User: The target is a DUF5666 domain-containing protein from Cyanobacteriota, possibly just one domain of it: MRLNPTRFLFLGVVILASIPAFAQNQGNSFSGRVQRVWEDGFRLNTSGRSITVDTYDICGDNTTRHISAGDQVTVIGEFDGGEFDASSVTKANGTNVCQ

The starting binder is a nanobody: QVQLQESGGGLVQAGGSLRLSCAASGSVTSSNTMGWYRQAPGKQREFVAISNGANIYYAGSVKGRFTISRDNAKNTVYLQMNSLEPEDTAVYYCNVLTPSNNYWGQGTQVTVSA

Folding the sequences together gives this model.
Amino acid sequence: MRLNPTRFLFLGVVILASIPAFAQNQGNSFSGRVQRVWEDGFRLNTSGRSITVDTYDICGDNTTRHISAGDQVTVIGEFDGGEFDASSVTKANGTNVCQ
Amino acid sequence: QVQLQESGGGLVQAGGSLRLSCAASGSVTSSNTMGWYRQAPGKQREFVAISNGANIYYAGSVKGRFTISRDNAKNTVYLQMNSLEPEDTAVYYCNVLTPSNNYWGQGTQVTVSA
């Protein structure tokens, strides 16, 4: 018996906990001040950078009826093609935009 | 003006728990959105949880493990972090969003060792 049983003990540790579906949504929110608004999106200043937020899924073409430049908002969503596709926009007073 | 002071960070082994607190002073009401964000080394700041009184939202990666709660009498928001994983290692920032400004705390370090 030259094989050390302990050199195979790592086989029992190979199975990592499965990545829960929720881990795939990391980094999905920004807070900041709205700069420019157009029919299906707005530009958001957040923590020293700006991002383009696509609001079509929640507001359609009516974003300008609900969001104005200067508004403080929190957006929830995910990046697609260099834009942040919002699934939720909340104003600082707690109001959900377009939902 | 609003000032934020986070506390409760530290070193914990995987599977452990921590409770973060953020005390807000100044002009804060129960309708202001308060929340937690985090930033790991070399990564961008990311959302963890928010509460605006009636609505609570979690990042998918922490839902079911983390619980945000709020004590409006003390203007304090809490983050109960259970089942901590090494990937939760970050500086955790308190955030208060008001109509006039977006306020951030200085952060508290959370380190989760394997």

How does it sit?

Advisor: Numbering along each chain, CDR3 residue L97 rests against target Q72, V73 and A92, and P99 against A92. Binder S100 and N102 hydrogen-bond to target R33 and S31. In CDR2, Y57 lies on target I76, while framework F47 and Q44 meet target S29 and R49. Every structure and outcome here is computed, and none is measured. The best design so far serves as the reference.

User: True or false: N to Q at position 55 with L to G at position 97 weakens predicted binding.

Advisor: True, and the mutant has no reliable pose. N55 only grazed target N96, whereas L97 lay against Q72, V73 and A92. Losing leucine's hydrophobic bulk is the likelier cause, though neither edit is tested alone.

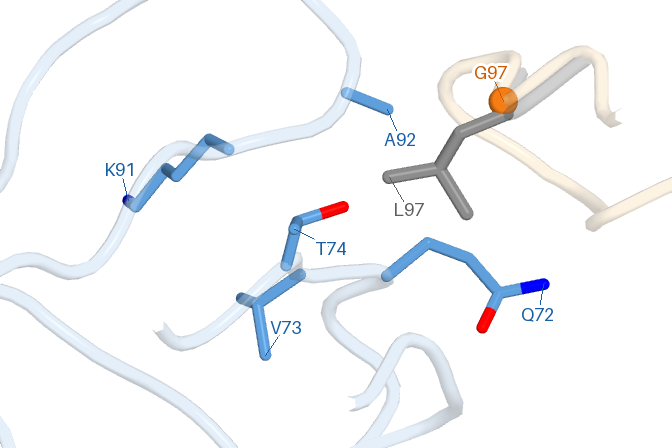
L to G at position 97 near target Q72, V73 and A92, with the old side chain gray, the new orange and the target blue. Here and below, any dashes link polar atoms that lie close in one sampled model; the description keeps to bonds found in a majority of the models.

User: Can A to N at position 54 with N to G at position 101 beat the reference?

Advisor: Yes, it is predicted to, and becomes the reference. Position 54 makes no lasting contact either way, and G101 still brushes target Q72 but leaves R33. The pose moves and binder S100 loses its bond to R33, so the contacts don't explain the gain.

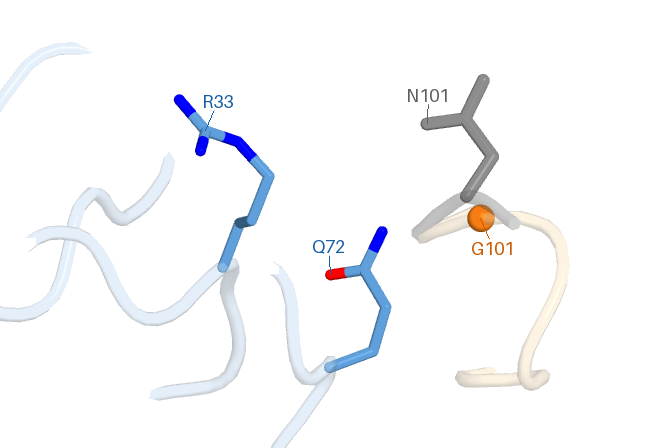
N to G at position 101, with target R33 and Q72.

User: Do S to N at position 31 and N to D at position 32 make a better or worse binder?

Advisor: Worse, in the prediction. These CDR1 residues hydrogen-bonded to the backbone of target N93 and A92, and both bonds vanish. Aspartate cannot donate a hydrogen bond as asparagine does, which may contribute.

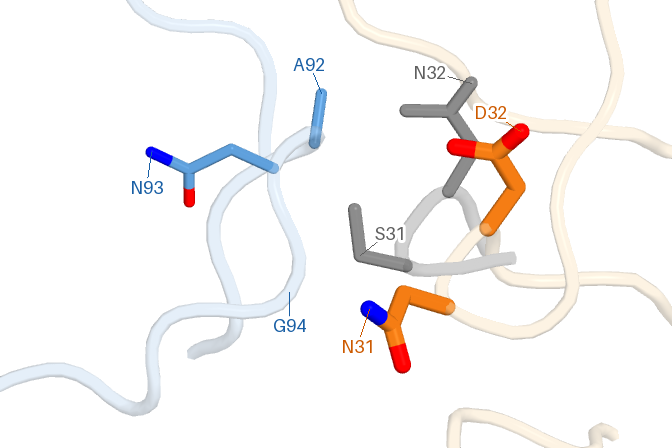
S to N at position 31 and N to D at position 32, with target A92, N93 and G94.

User: Where does I to E at position 56 with P to D at position 99 rank?

Advisor: Above the reference in predicted binding, so both edits stay. D99 gives up proline's packing on target A92, but E56 gains a backbone hydrogen bond to target N25. Binder Y58 also engages target Q24 and G27, and binder K63 meets Q26. A closer fit to this loop may be the benefit.

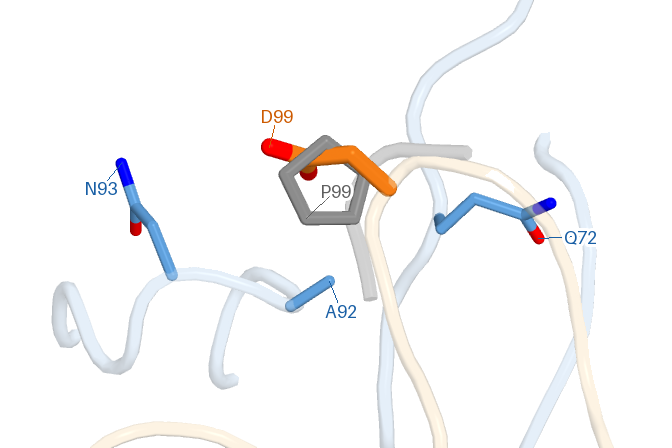
P to D at position 99, with target Q72, A92 and N93.

User: True or false: T to V at position 33 with E to A at position 56 lowers predicted affinity.

Advisor: True. A56 keeps the backbone bond to target N25, and V33 adds target T90 to its contact with T74. Valine lacks threonine's hydroxyl, which might matter beside these polar residues, but the contacts show no clear loss.

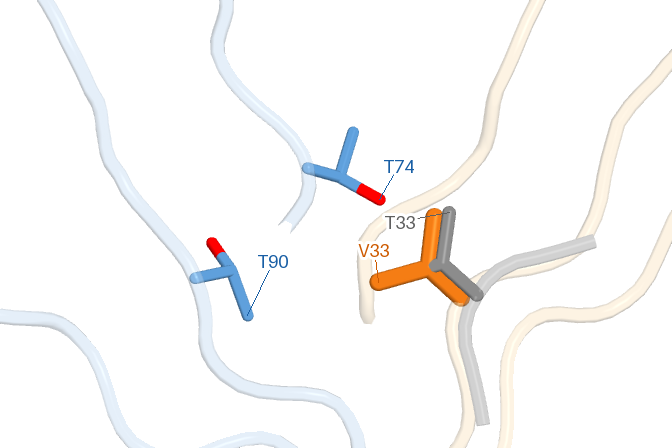
T to V at position 33, with target T74 and T90.

User: Can E to L at position 56 out-bind the reference?

Advisor: No, they tie in the prediction, and E56 stays. The bond to target N25 survives, as expected for one made by the backbone. Binder N52 gains contact with target T90, while binder G64 and F66 lose bonds to Q24.

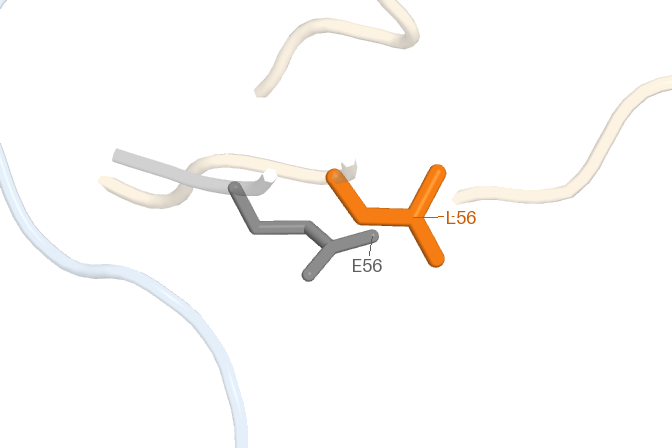
E to L at position 56, with no target residue near enough to draw.

User: Do S to L at position 31 and T to V at position 33 help or hurt?

Advisor: They hurt predicted binding, although L31 gains a backbone bond to target G94 and V33 again reaches T74 and T90. Both mutants with V33 fall short, which casts suspicion on it without isolating it.

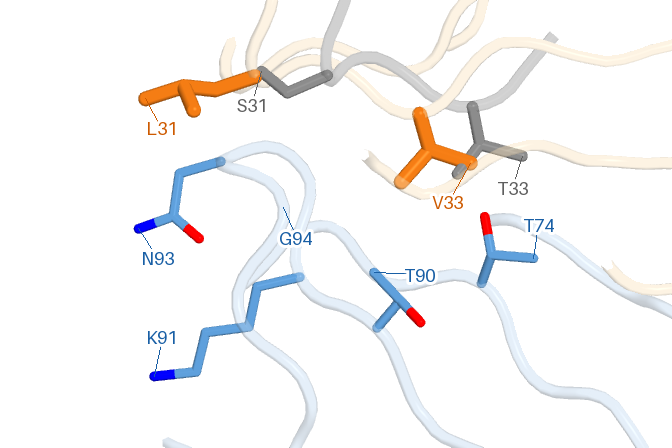
S to L at position 31 and T to V at position 33, with target T74, T90 and G94.

User: How does N to R at position 95 with L to M at position 97 rank?

Advisor: Far below the reference, with no dependable pose predicted. N95 lightly touched target S31, and L97 fitted against S31, Q72, V73 and A92. A long, charged arginine may crowd that spot, or flexible methionine may fit it less well than branched leucine.

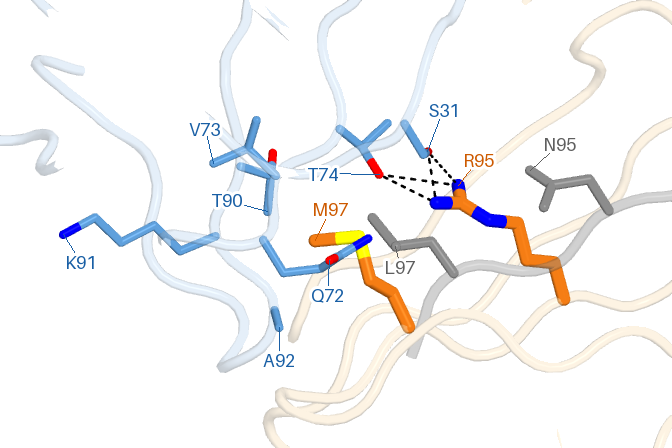
N to R at position 95 and L to M at position 97, with target S31, Q72, V73 and A92.

User: True or false: D to A at position 99 makes a weaker binder.

Advisor: False; predicted binding hardly moves, and D99 stays. Both residues only skim target Q72 and A92, so the negative charge seems dispensable.

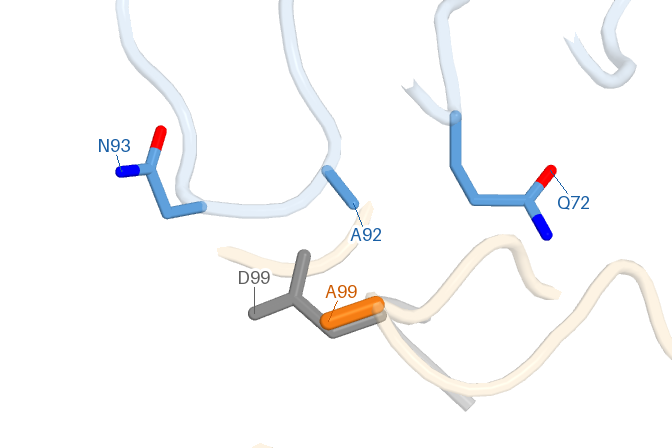
D to A at position 99, with target Q72, A92 and N93.

User: Can E to K at position 56 outdo the reference?

Advisor: No, it is a predicted tie, so the reference stands. Reversing the charge leaves the backbone bond to target N25 intact. With E, L and K comparable, this side chain appears to matter little.

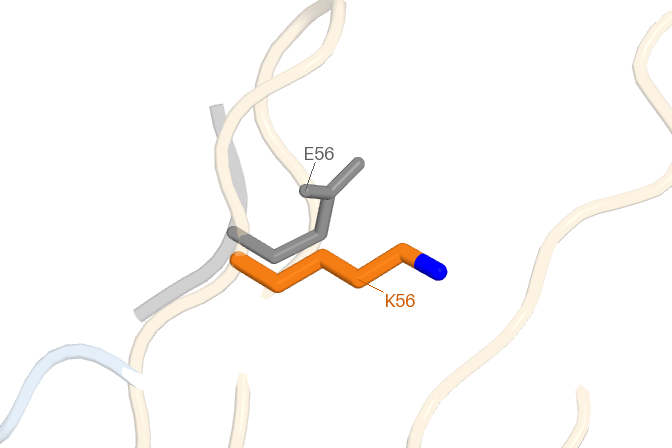
E to K at position 56, with no target residue in drawing range.

User: Is the binder better or worse with G to V at position 53?

Advisor: Better, by prediction, and the edit is kept. Glycine had no stable contact, and valine just reaches target G94. That small touch, or a stiffer CDR2, could account for it.

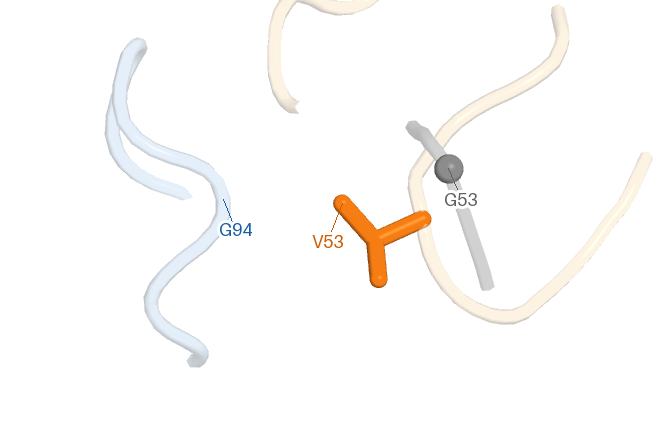
G to V at position 53, with target G94.

User: Where does Y to I at position 57 rank?

Advisor: Far below the reference in predicted binding. Tyrosine lay against target N25 and I76, while isoleucine only grazes I76, S88, T90 and N96. The pose changes, and binder E56 and Y58 lose their backbone bonds to N25. The broad ring probably braces CDR2 between the target's loop and strand.

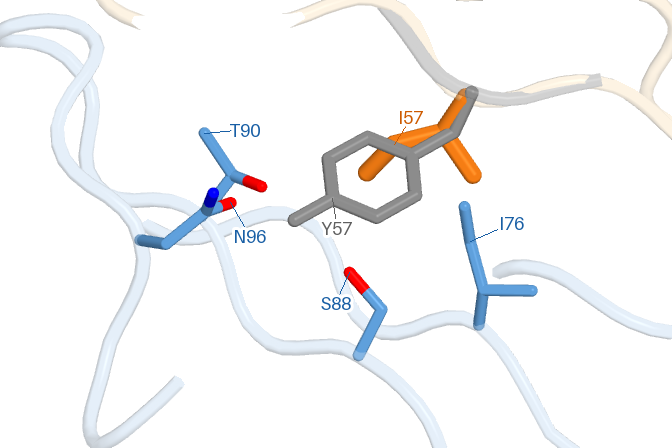
Y to I at position 57, with target I76, S88, T90 and N96.

User: True or false: S to V at position 31 with N to E at position 32 weakens binding.

Advisor: True, and the predicted drop is large, with no trustworthy pose. Binder S31 made only light contacts, but N32 bonded to the backbone of target A92. Glutamate, like aspartate, lacks the amide donor, though both come paired with an edit at 31.

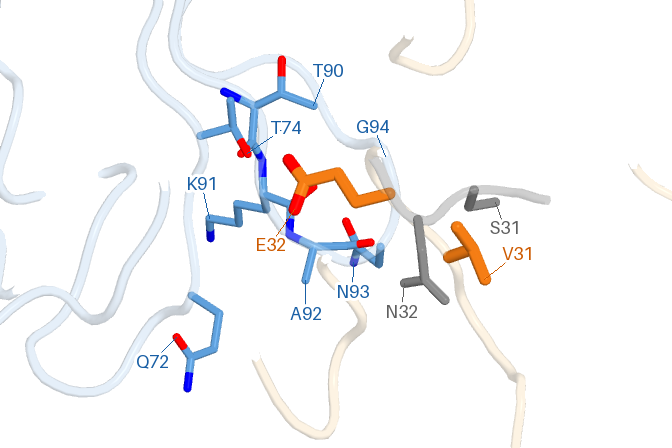
S to V at position 31 and N to E at position 32, with target A92, N93 and G94.

User: Can Y to T at position 58 surpass the reference?

Advisor: No, the prediction has them level, and Y58 stays. Threonine loses tyrosine's contacts with target Q24, N25 and G27. The binder repositions, and its N54 meets target G94 and N96, perhaps compensating.

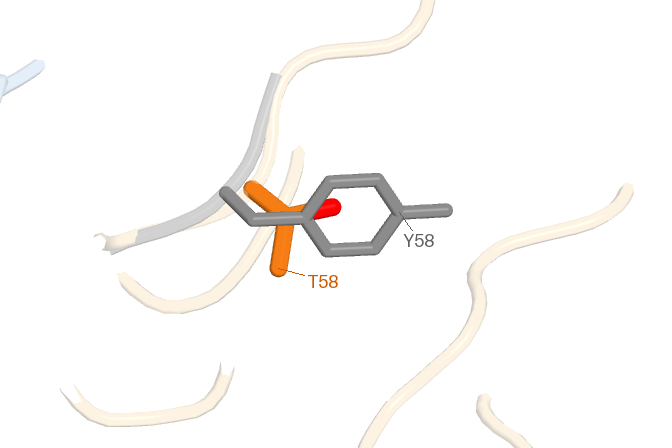
Y to T at position 58, with no target residue close enough to show.

User: Do N to D at position 52 and Y to Q at position 58 improve or worsen it?

Advisor: They greatly worsen predicted binding, leaving no convincing pose. Y58 held the target's Q24 loop, while N52 just touched target T90. Since threonine is tolerated at 58, the new charge at 52 is suspect, but glutamine may also be responsible.

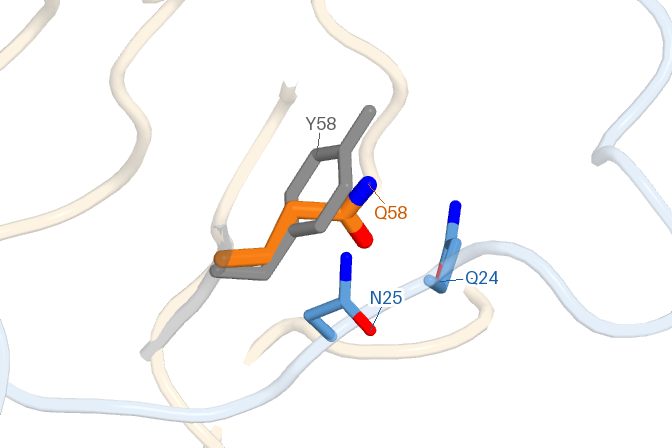
Y to Q at position 58, with target Q24 and N25.

User: How does S to L at position 31 with T to P at position 33 rank?

Advisor: Above the reference in the prediction, and both edits are kept. Light touches become packing, with L31 on target N93 and P33 on A92, while binder I50 moves from target I76 to T74. L31 fared worse with V33, so proline's rigidity may help position CDR1, though this mutant also carries V53.

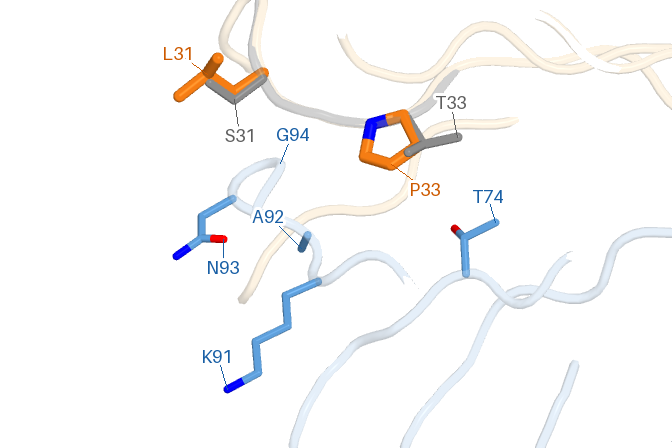
S to L at position 31 and T to P at position 33, with target T74, A92 and N93.

User: True or false: N to G at position 55 reduces affinity.

Advisor: False, predicted affinity rises, and the edit stays. Neither residue holds a contact with the target, but binder N54 now bonds to target T90, Q44 bonds to R49, and W104 rests on S47. Binder I50 leaves T74. Glycine may let the CDR2 turn settle more comfortably.

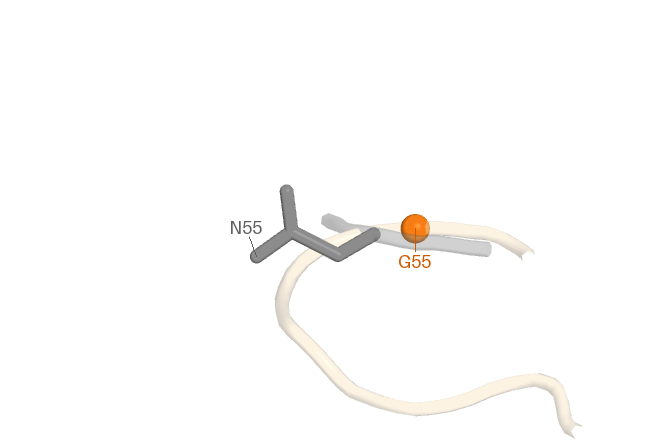
N to G at position 55, with no target residue near enough to draw.

User: Which design is best overall?

Advisor: That last mutant, predicted to bind far better than the start, with a confidently modelled interface: QVQLQESGGGLVQAGGSLRLSCAASGSVTSLNPMGWYRQAPGKQREFVAISNVNGEYYAGSVKGRFTISRDNAKNTVYLQMNSLEPEDTAVYYCNVLTDSGNYWGQGTQVTVSA

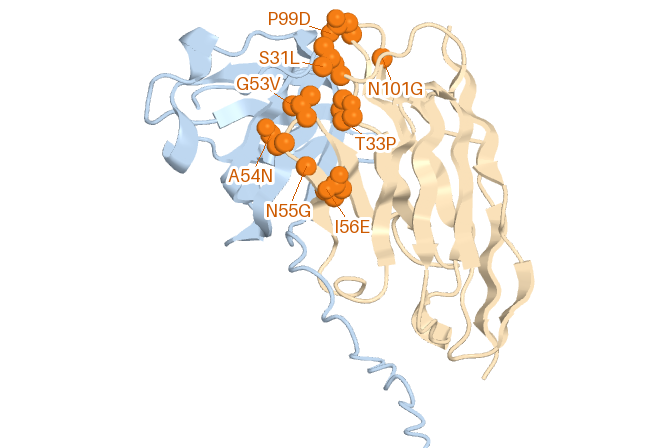
The final complex, with the target pale blue, the binder pale orange and side chains that differ from the start as orange spheres.

User: What does this target want from a binder?

Advisor: The predictions favor an aromatic Y57 against target N25 and I76, and probably a branched, hydrophobic L97 against target S31, Q72, V73 and A92. Along the target's A92 to G94 loop, they favor an amide donor at binder position 32, with nonpolar L31, P33 and V53. A glycine at 55 suits CDR2, where N54 bonds to target T90 and N96.

The target's Q24 to G27 loop is held largely through backbone bonds, and binder position 56 accepts varied side chains, as 99 accepts D or A. Binder Y37, F47, Q44, N102 and W104 extend the interface over target S29, S31, S47 and R49.

The predictions most clearly disfavor swapping Y57 for isoleucine. On evidence from paired edits only, they also argue against replacing L97, acidic residues at 32 or 52, valine at 33 and arginine at 95.